# Designing a minibinder against YafP

The surface this minibinder covers on YafP, a putative bacterial N-acetyltransferase, runs from neighbouring tyrosines across a leucine and proline patch to strands bordered by glutamates. The 65-residue binder meets it with a long loop and its third helix. All structures and binding effects described here are computed, not measured in a laboratory.

Target sequence: MKKMKMEYKKAMANDTGRIVSLVHHTIMTVYPQYYPEKVVDFFCGLHCEKNIRRDVEKGNVGIVYSGERLAGTGSFDRNHITRVYVAPEFQRQGYGSFIMEQLEERIGQYHDEIILDTSLPASTMYERRGYKTLRHERIDVGGGVMLVYEVMKKECKER

Starting binder: MKTKEELLKKIDEMDLEQKKKLHEYFDKKYGLGMKPSPKSENMLRDILKRLVEVYLSEGEEIDIN

Folding the sequences together gives this model.
């Protein structure tokens, strides 16, 4: 069977709306399995259009298409991975791993280590990619609801 | 069970209902901002082990007997 080549493209200003839609759709579809509505709303607010537009304008956002469909996106700020989202219908097909490789390669050009914030459900996946927990954090998302997450680090082999 | 390793082993021995009750205990005591995952006992196990590590690292005593 012929394998389709994945391409990681730099997002441009006119991609912002599609990226926001992909991120919010993924959050609203997947996160309710783990989180109450208040936490889901918190994540959508964290990845609002203004923040995503700012990151696109900095040149720190990538996108991956499957044919005509936007399959996934990733972003970074300095040595911090800030977003990795794959649309639900494209999950478990290697897009997430590909986006992580592309982010790690770009960060590793200028930094010795990569840092990310991860939810508890996702932390084991990052451990398998070589990330180690630096610390746990808690944030009040309102109404006494605390979101627990991990800050994780991976050392870059190539500097 | 007093050590981290003993607590983690006890979580491995729990059935699904016991794991759900432990998750509710953490949620009531600490306000997790999470639901138990309905899809996978293995995922719930991994989440619970992470919660033990989080709260032990903060000096909490955990009683899961």
């Amino acid at each position: 069977m012929k394998k389709m080549k994945m391409e990681y493209k730099k997002a441009m200003a006119n991609d912002t709306g599609r990226i926001v839609s992909l991120v919010h759709h993924t959050i609203m579809t997947v996160y309710p399995q783990y989180y109450p509505e208040k936490v889901v709303d918190f994540f959508c607010g964290l990845h609002c259009e203004k923040n995503i537009r700012r990151d696109v304008e900095k040149g720190n956002v990538g996108i991956v298409y499957s044919g005509e469909r936007l399959a996934g996106t990733g972003s970074f700020d300095r040595n911090h991975i800030t977003r990795v989202y794959v649309a639900p219908e494209f999950q478990r097909q290697g897009y997430g791993s590909f986006i992580m490789e592309q982010l790690e390669e770009r960060i590793g050009q200028y930094h010795d280590e990569i840092i990310l914030d991860t939810s508890l459900p996702a932390s084991t996946m990052y451990e398998r990619r070589g990330y180690k927990t630096l610390r746990h954090e808690r944030i009040d998302v309102g109404g006494g609801v605390m979101l627990v997450y991990e800050v994780m680090k991976k050392e870059c082999k190539e500097r | 069970m007093k050590t981290k390793e003993e607590l983690l082993k006890k979580i491995d021995e729990m059935d699904l209902e016991q794991k759900k009750k432990l998750h509710e205990y953490f949620d009531k005591k600490y306000g997790l901002g999470m639901k138990p995952s309905p899809k996978s006992e293995n995922m719930l196990r991994d989440i619970l082990k992470r919660l033990v590590e989080v709260y032990l690292s903060e000096g909490e005593e955990i009683d899961i007997n």

Each candidate is made from the best design so far and compared with it. Residues belong to the binder unless marked as the target's.

## Helix 3 and the loop before it

What happens with I47L, R50E and Y55Q? I47 rests on target P121, R50 forms salt bridges with target E127 and E150, and Y55 grazes target R138 and V148.

Prediction: Computed binding goes down, and no reliable pose emerges. A glutamate facing glutamates probably brings repulsion, though the other substitutions may contribute.

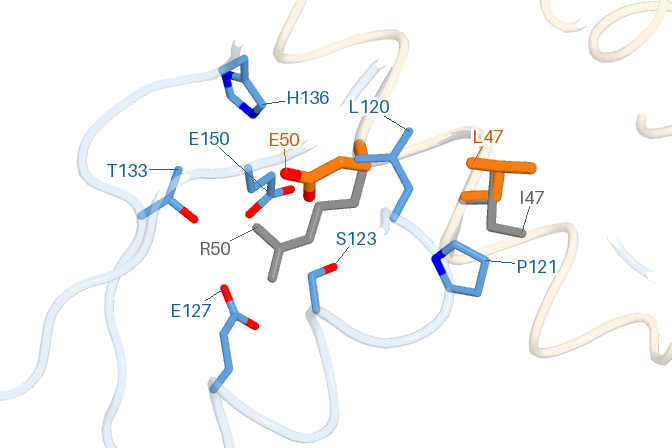
R50E and I47L near target P121, E127 and E150, with old side chains gray, new ones orange and target residues blue. Each close-up shows one of several predicted models, with close polar atoms joined by dashes; some don't hold up in repeat predictions, and the text doesn't count them.

How does a candidate with L32I, K39N and R50Y fare? Besides the salt-bridging arginine, it replaces L32, which brushes target M146 and V148, and K39, which hydrogen-bonds to target Q33.

Prediction: Predicted binding is reduced, and the binder's placement is uncertain. Tyrosine has no positive charge to offer the glutamates, one likely cost.

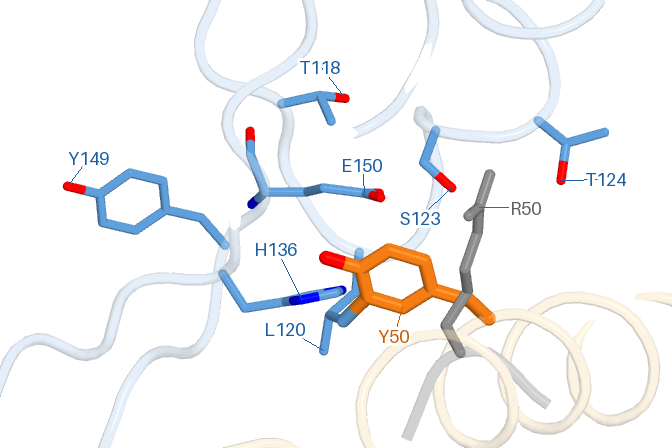
R50Y near target L120, S123 and E150.

What about L32A, S37E and M43G? L32 lightly touches the target's strand, while S37 and M43 lie against target Y34.

Prediction: The set is predicted to destabilize the complex, leaving no dependable contacts to read. Smaller side chains offer less packing, and glycine may loosen helix 3.

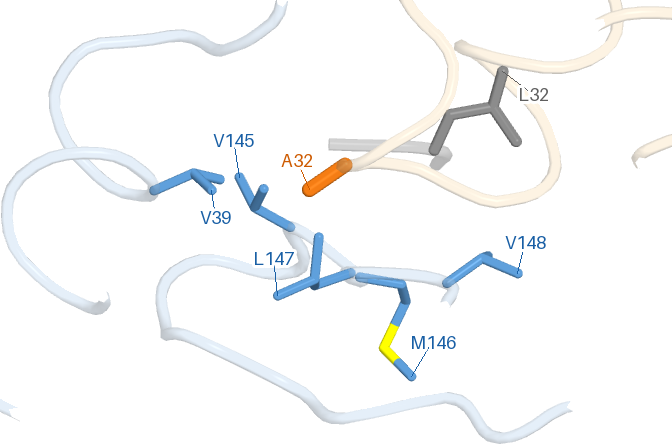
L32A near target M146, L147 and V148.

What follows from M43A, R50K and Y55L, where the old side chains meet target Y34, the target's glutamates and, faintly, target R138 and V148, respectively?

Prediction: Computed binding falls, without a settled pose. Lysine keeps the charge but may lack arginine's reach, although its effect is not isolated here.

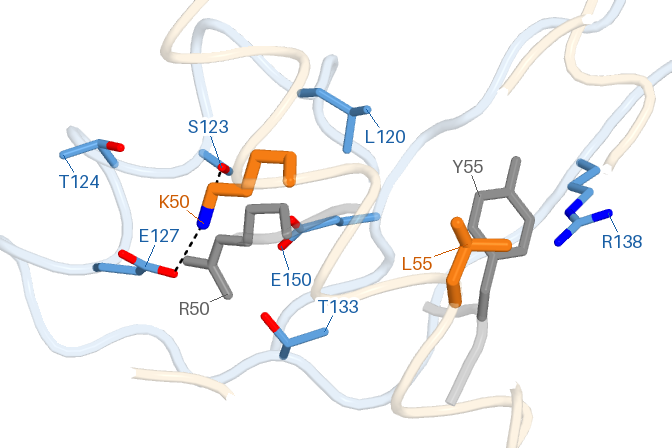
R50K and Y55L near target E127, R138 and E150.

## Around the target's tyrosines and glutamates

What do S37F, K39R and M43R do, given that S37 and M43 contact target Y34 and K39 bonds to target Q33?

Prediction: Modelled binding is reduced, and the docking is unclear. Larger side chains may crowd this corner.

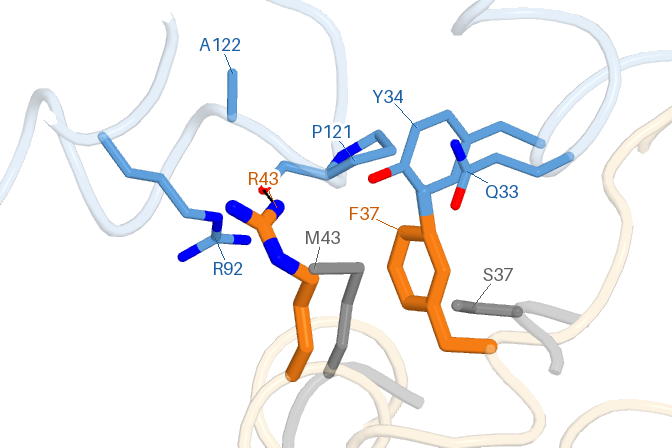
M43R and S37F near target Q33, Y34 and P121.

And M34Y, K35V and R50H? M34 nestles against target Y35, L120 and P121. K35 lies along the target's tyrosines and hydrogen-bonds to the backbone of target P32 and Y34, while R50 pairs with the glutamates.

Prediction: Computed binding drops, with no trustworthy pose. Valine cannot reach as far as lysine and histidine is mostly uncharged, so both loop and helix may lose their hold.

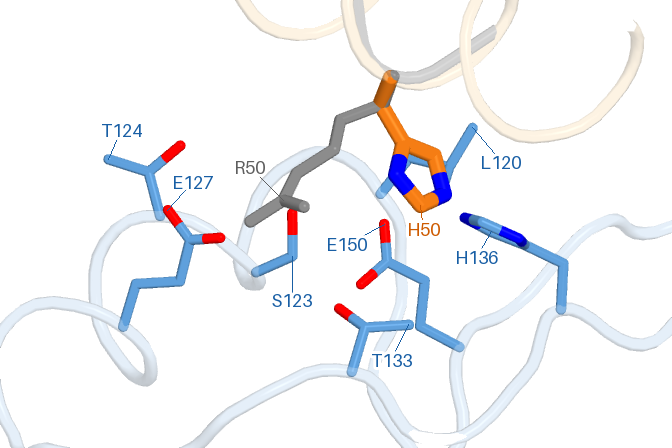
R50H near target S123, E127 and E150.

What comes of Y30F, P38G and K39F? Y30 skims target R138 and M146, P38 has no lasting contact, and K39 bonds to target Q33.

Prediction: Predicted binding is improved, and all three substitutions are carried forward. F39 packs against target Y34 and P121, G38 grazes target Q33 and Y34, and F30 still skims target R138. K35 gains target P36, while M34 loses target P121. An aromatic ring plausibly suits this nonpolar patch, and glycine may let the loop adjust.

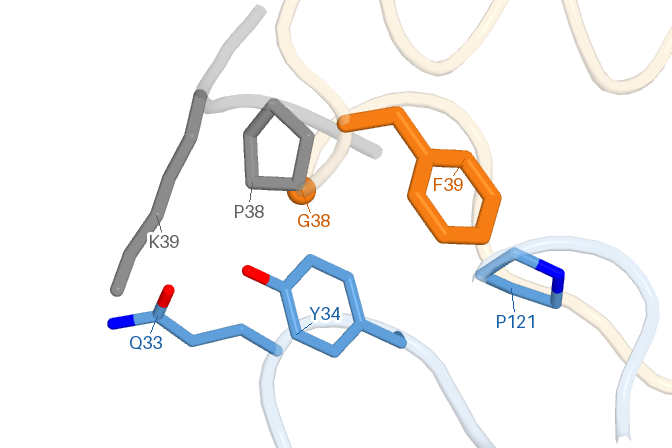
K39F and P38G near target Q33, Y34 and P121.

How about K35R, R50Q and E58R? K35 holds the target's tyrosine segment, R50 bridges its glutamates, and E58 now only brushes target H136.

Prediction: Computed binding goes down sharply, and the binder has no reliable placement. Neutral glutamine cannot form salt bridges, which probably explains part of the loss.

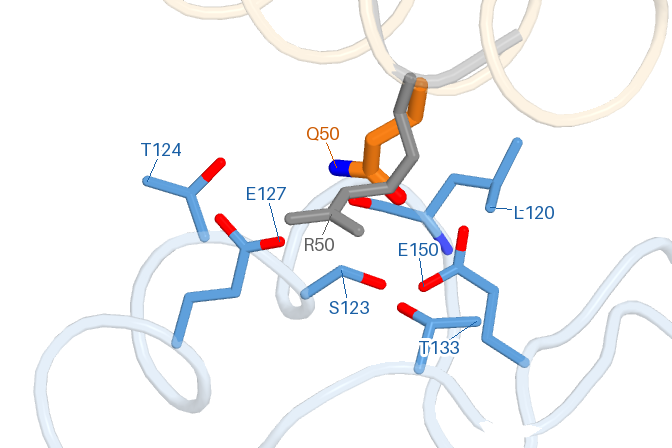
R50Q near target L120, E127 and E150.

## Helix 2 and the middle of the loop

What results from L16I and M34L, when L16 makes no steady target contact and M34 rests on target Y35?

Prediction: The pair is predicted to stabilize the complex and is kept. L34 touches target Y35 and P121, and the G38 backbone bonds to target Q33, though R50 slips off target L120. Branched leucine may fit better here, but L16I could also contribute.

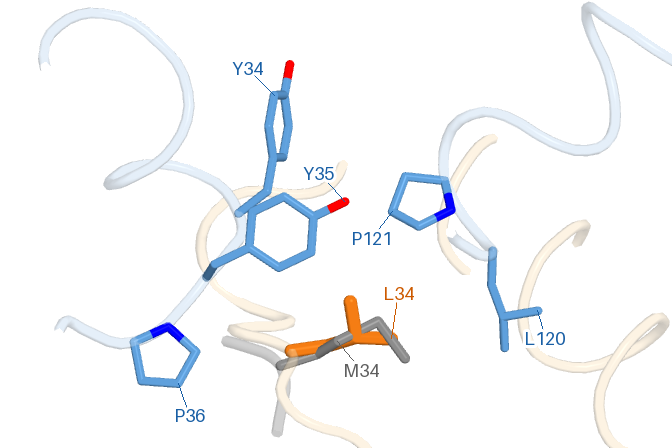
M34L near target Y35, L120 and P121.

What does K20L do alone, at a helix 2 position with no lasting target contact?

Prediction: Computed binding goes up, so L20 stays. It makes no steady contact either, but L34 gains target L120 and Y55 gains target H136, while K35 loses target P36. The benefit seems indirect, perhaps arising from the binder's own packing.

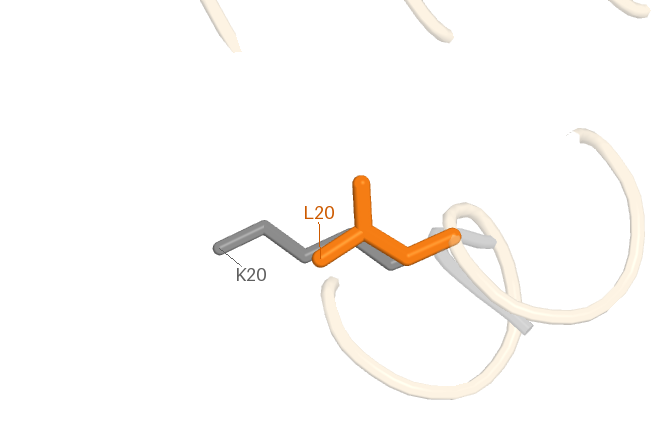
K20L, with no target residue close enough to draw.

## Helix 3 across the target's polar patch

What happens with K2L, K19M and V54K? K2 and K19 have no regular target partners, and V54 leans on target H136.

Prediction: Predicted binding is reduced. K54 forms a salt bridge with target E127, L2 and M19 stay out of contact, and I47 loses its packing against target L120. That loss may outweigh the new charge pair.

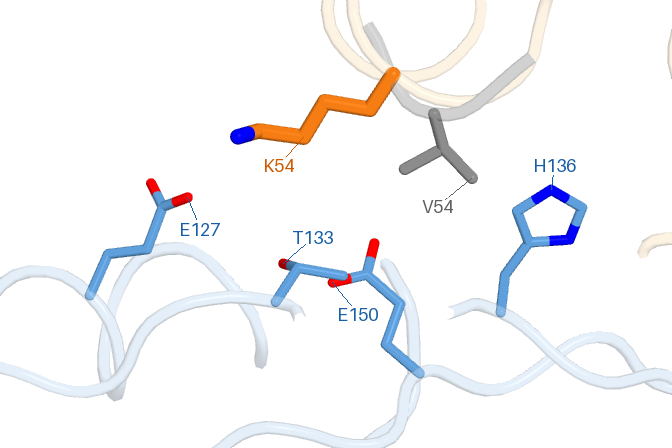
V54K near target E127, H136 and E150.

What about L32Y, I47F and R50H? L32 now packs against target V148 and bonds to its backbone, I47 covers target L120 and P121, and R50 engages target T133 as well as the glutamates.

Prediction: These are predicted to destabilize the complex greatly, and no clear pose remains. Bulky rings may not fit where leucine and isoleucine sit, and histidine probably forfeits the salt bridges.

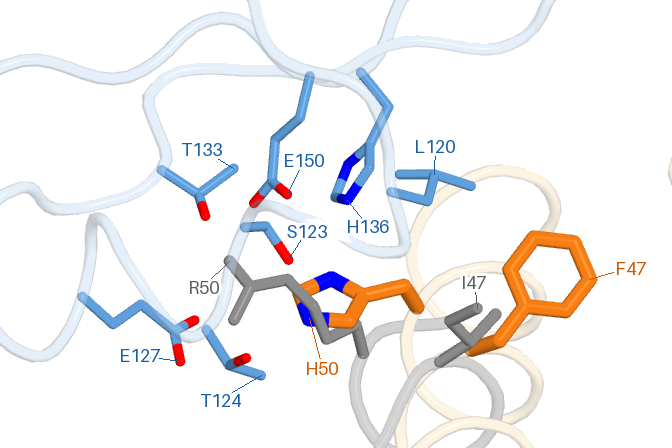
R50H and I47F near target L120, E127 and E150.

How do K2L, N42D and V54K fare together? Of the old residues, only V54 steadily touches the target, at H136.

Prediction: Computed binding rises, and all three are adopted. K54 again pairs with target E127, but I47 keeps its packing. The earlier V54K candidate differs only in carrying K19M instead of N42D, so that exchange decides the result. D42 has no steady target contact, and its role is unexplained by the interface.

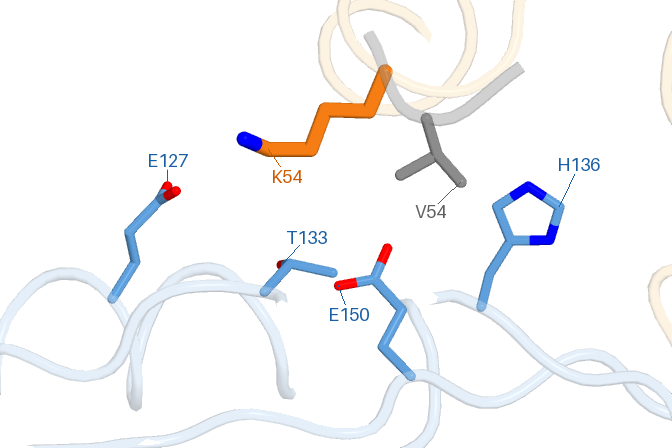
V54K beside target E127, T133 and H136.

## The loop, helix 3 and the target's strands

What follows from K19M, K29R and S37N? K29 grazes target R138, while K19 and, by now, S37 lack steady contacts.

Prediction: Predicted binding is improved, making this the best design so far. R29 forms a backbone hydrogen bond with target R138 as F30 loses one, and G31 pairs with the backbone of target V148. Better strand pairing may offset the packing that L34 and I47 give up. M19 and N37 remain out of contact, and K19M appears tolerable in this setting.

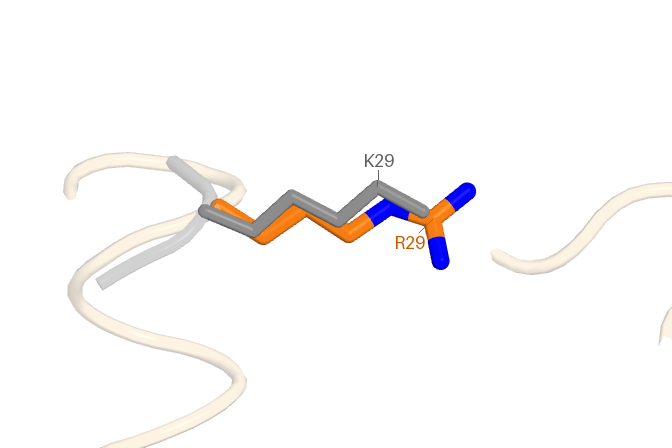
K29R, with no target residue near enough to draw.

What do L32M and G38S do, with L32 seated on target V148 and the G38 backbone bonded to target Q33?

Prediction: Computed binding falls steeply. M32 keeps leucine's contacts, but S38 loses the hydrogen bond and F39 leaves target P121. The loop may need glycine's flexibility, although the substitutions are not tested separately.

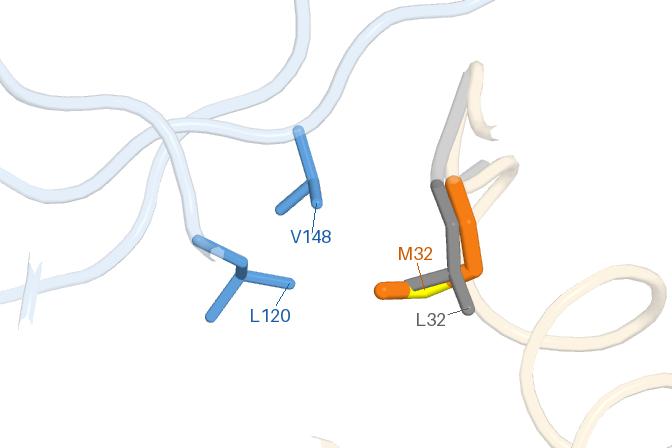
L32M near target L120 and V148.

And L34M with Y55I? L34 contacts target Y35 and P121. Y55 now lies among target L120, H136, V148 and E150, hydrogen-bonding to the last.

Prediction: Modelled binding is greatly reduced. I55 has no steady contact, M34 shifts to target L120, and the backbone bonds from R29 and G31 to target R138 and V148 disappear. Losing tyrosine's ring and hydroxyl is a plausible cause.

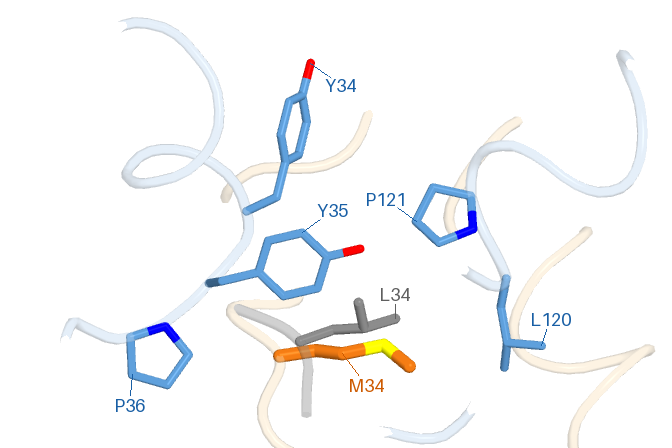
L34M near target Y35, L120 and P121.

What comes of F39D, I47Y and Y55N? F39 covers target Y34 and P121, I47 meets target L120, and Y55 sits against the target's strands.

Prediction: Computed binding goes far down, with no credible pose. Aspartate on a nonpolar patch is probably costly, and asparagine cannot cover the surface that tyrosine does.

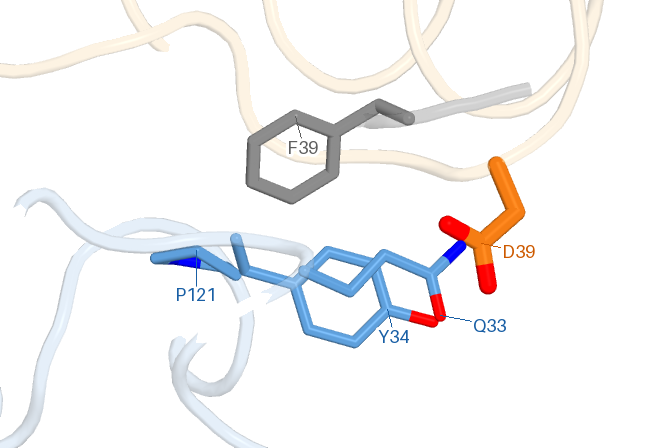
F39D near target Q33, Y34 and P121.

How does a candidate with L32H, R50K and K54A fare? L32 holds target V148, R50 bonds to target S123, E127, T133 and E150, and K54 pairs with target E127.

Prediction: The set is predicted to destabilize the complex strongly. H32 merely brushes the strand. K50 keeps target S123 and E127 but loses target T133 and E150, while A54 trades the salt bridge for contacts with target H136 and R138. Lysine seems unable to reproduce arginine's network, and weaker strand pairing probably adds to the cost.

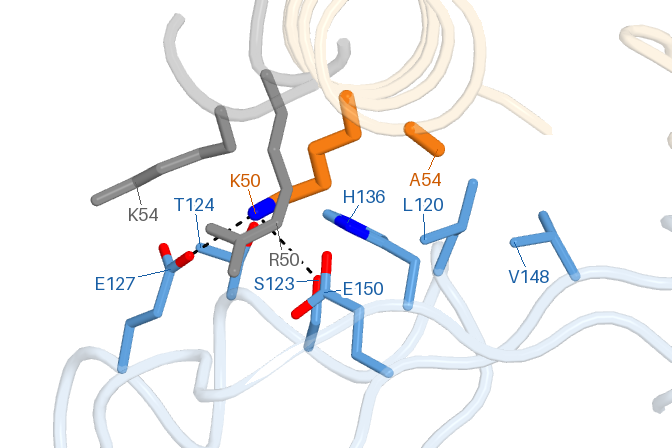
R50K and K54A near target E127, H136 and E150.

## What YafP wants from a binder

The best design overall carries K2L, L16I, K19M, K20L, K29R, Y30F, M34L, S37N, P38G, K39F, N42D and V54K. Its predicted binding is far better than the starting design's, and its interface is modelled with confidence.

Final binder: MLTKEELLKKIDEMDIEQMLKLHEYFDKRFGLGLKPNGFSEDMLRDILKRLVEKYLSEGEEIDIN

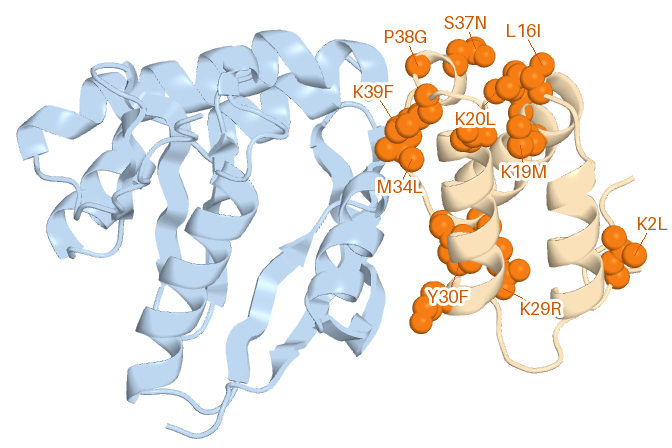
The final complex, with the target pale blue, the binder pale orange and side chains that differ from the start as orange spheres.

The predictions favor a loop whose backbone, from G31 to G33, pairs with target M146 and V148, with leucine at position 32. They favor nonpolar L34 and aromatic F39 against the target's tyrosines and P121, supported by the long side chain of K35 and a flexible G38.

On helix 3, they favor aliphatic I47 and L51 on target L120, arginine at 50 spanning target E127 and E150, and tyrosine at 55 to pack against the strands and bond to target E150. Lysine at 54 can add a salt bridge, though that alone does not ensure a predicted gain. Positions outside the interface also matter, as K20L shows.

The predictions argue against replacing L32, R50 or Y55, placing a ring at 47, or putting a negative charge at 39. Every such candidate has lower computed binding, but each carries several substitutions, so these warnings rest on combinations rather than isolated tests.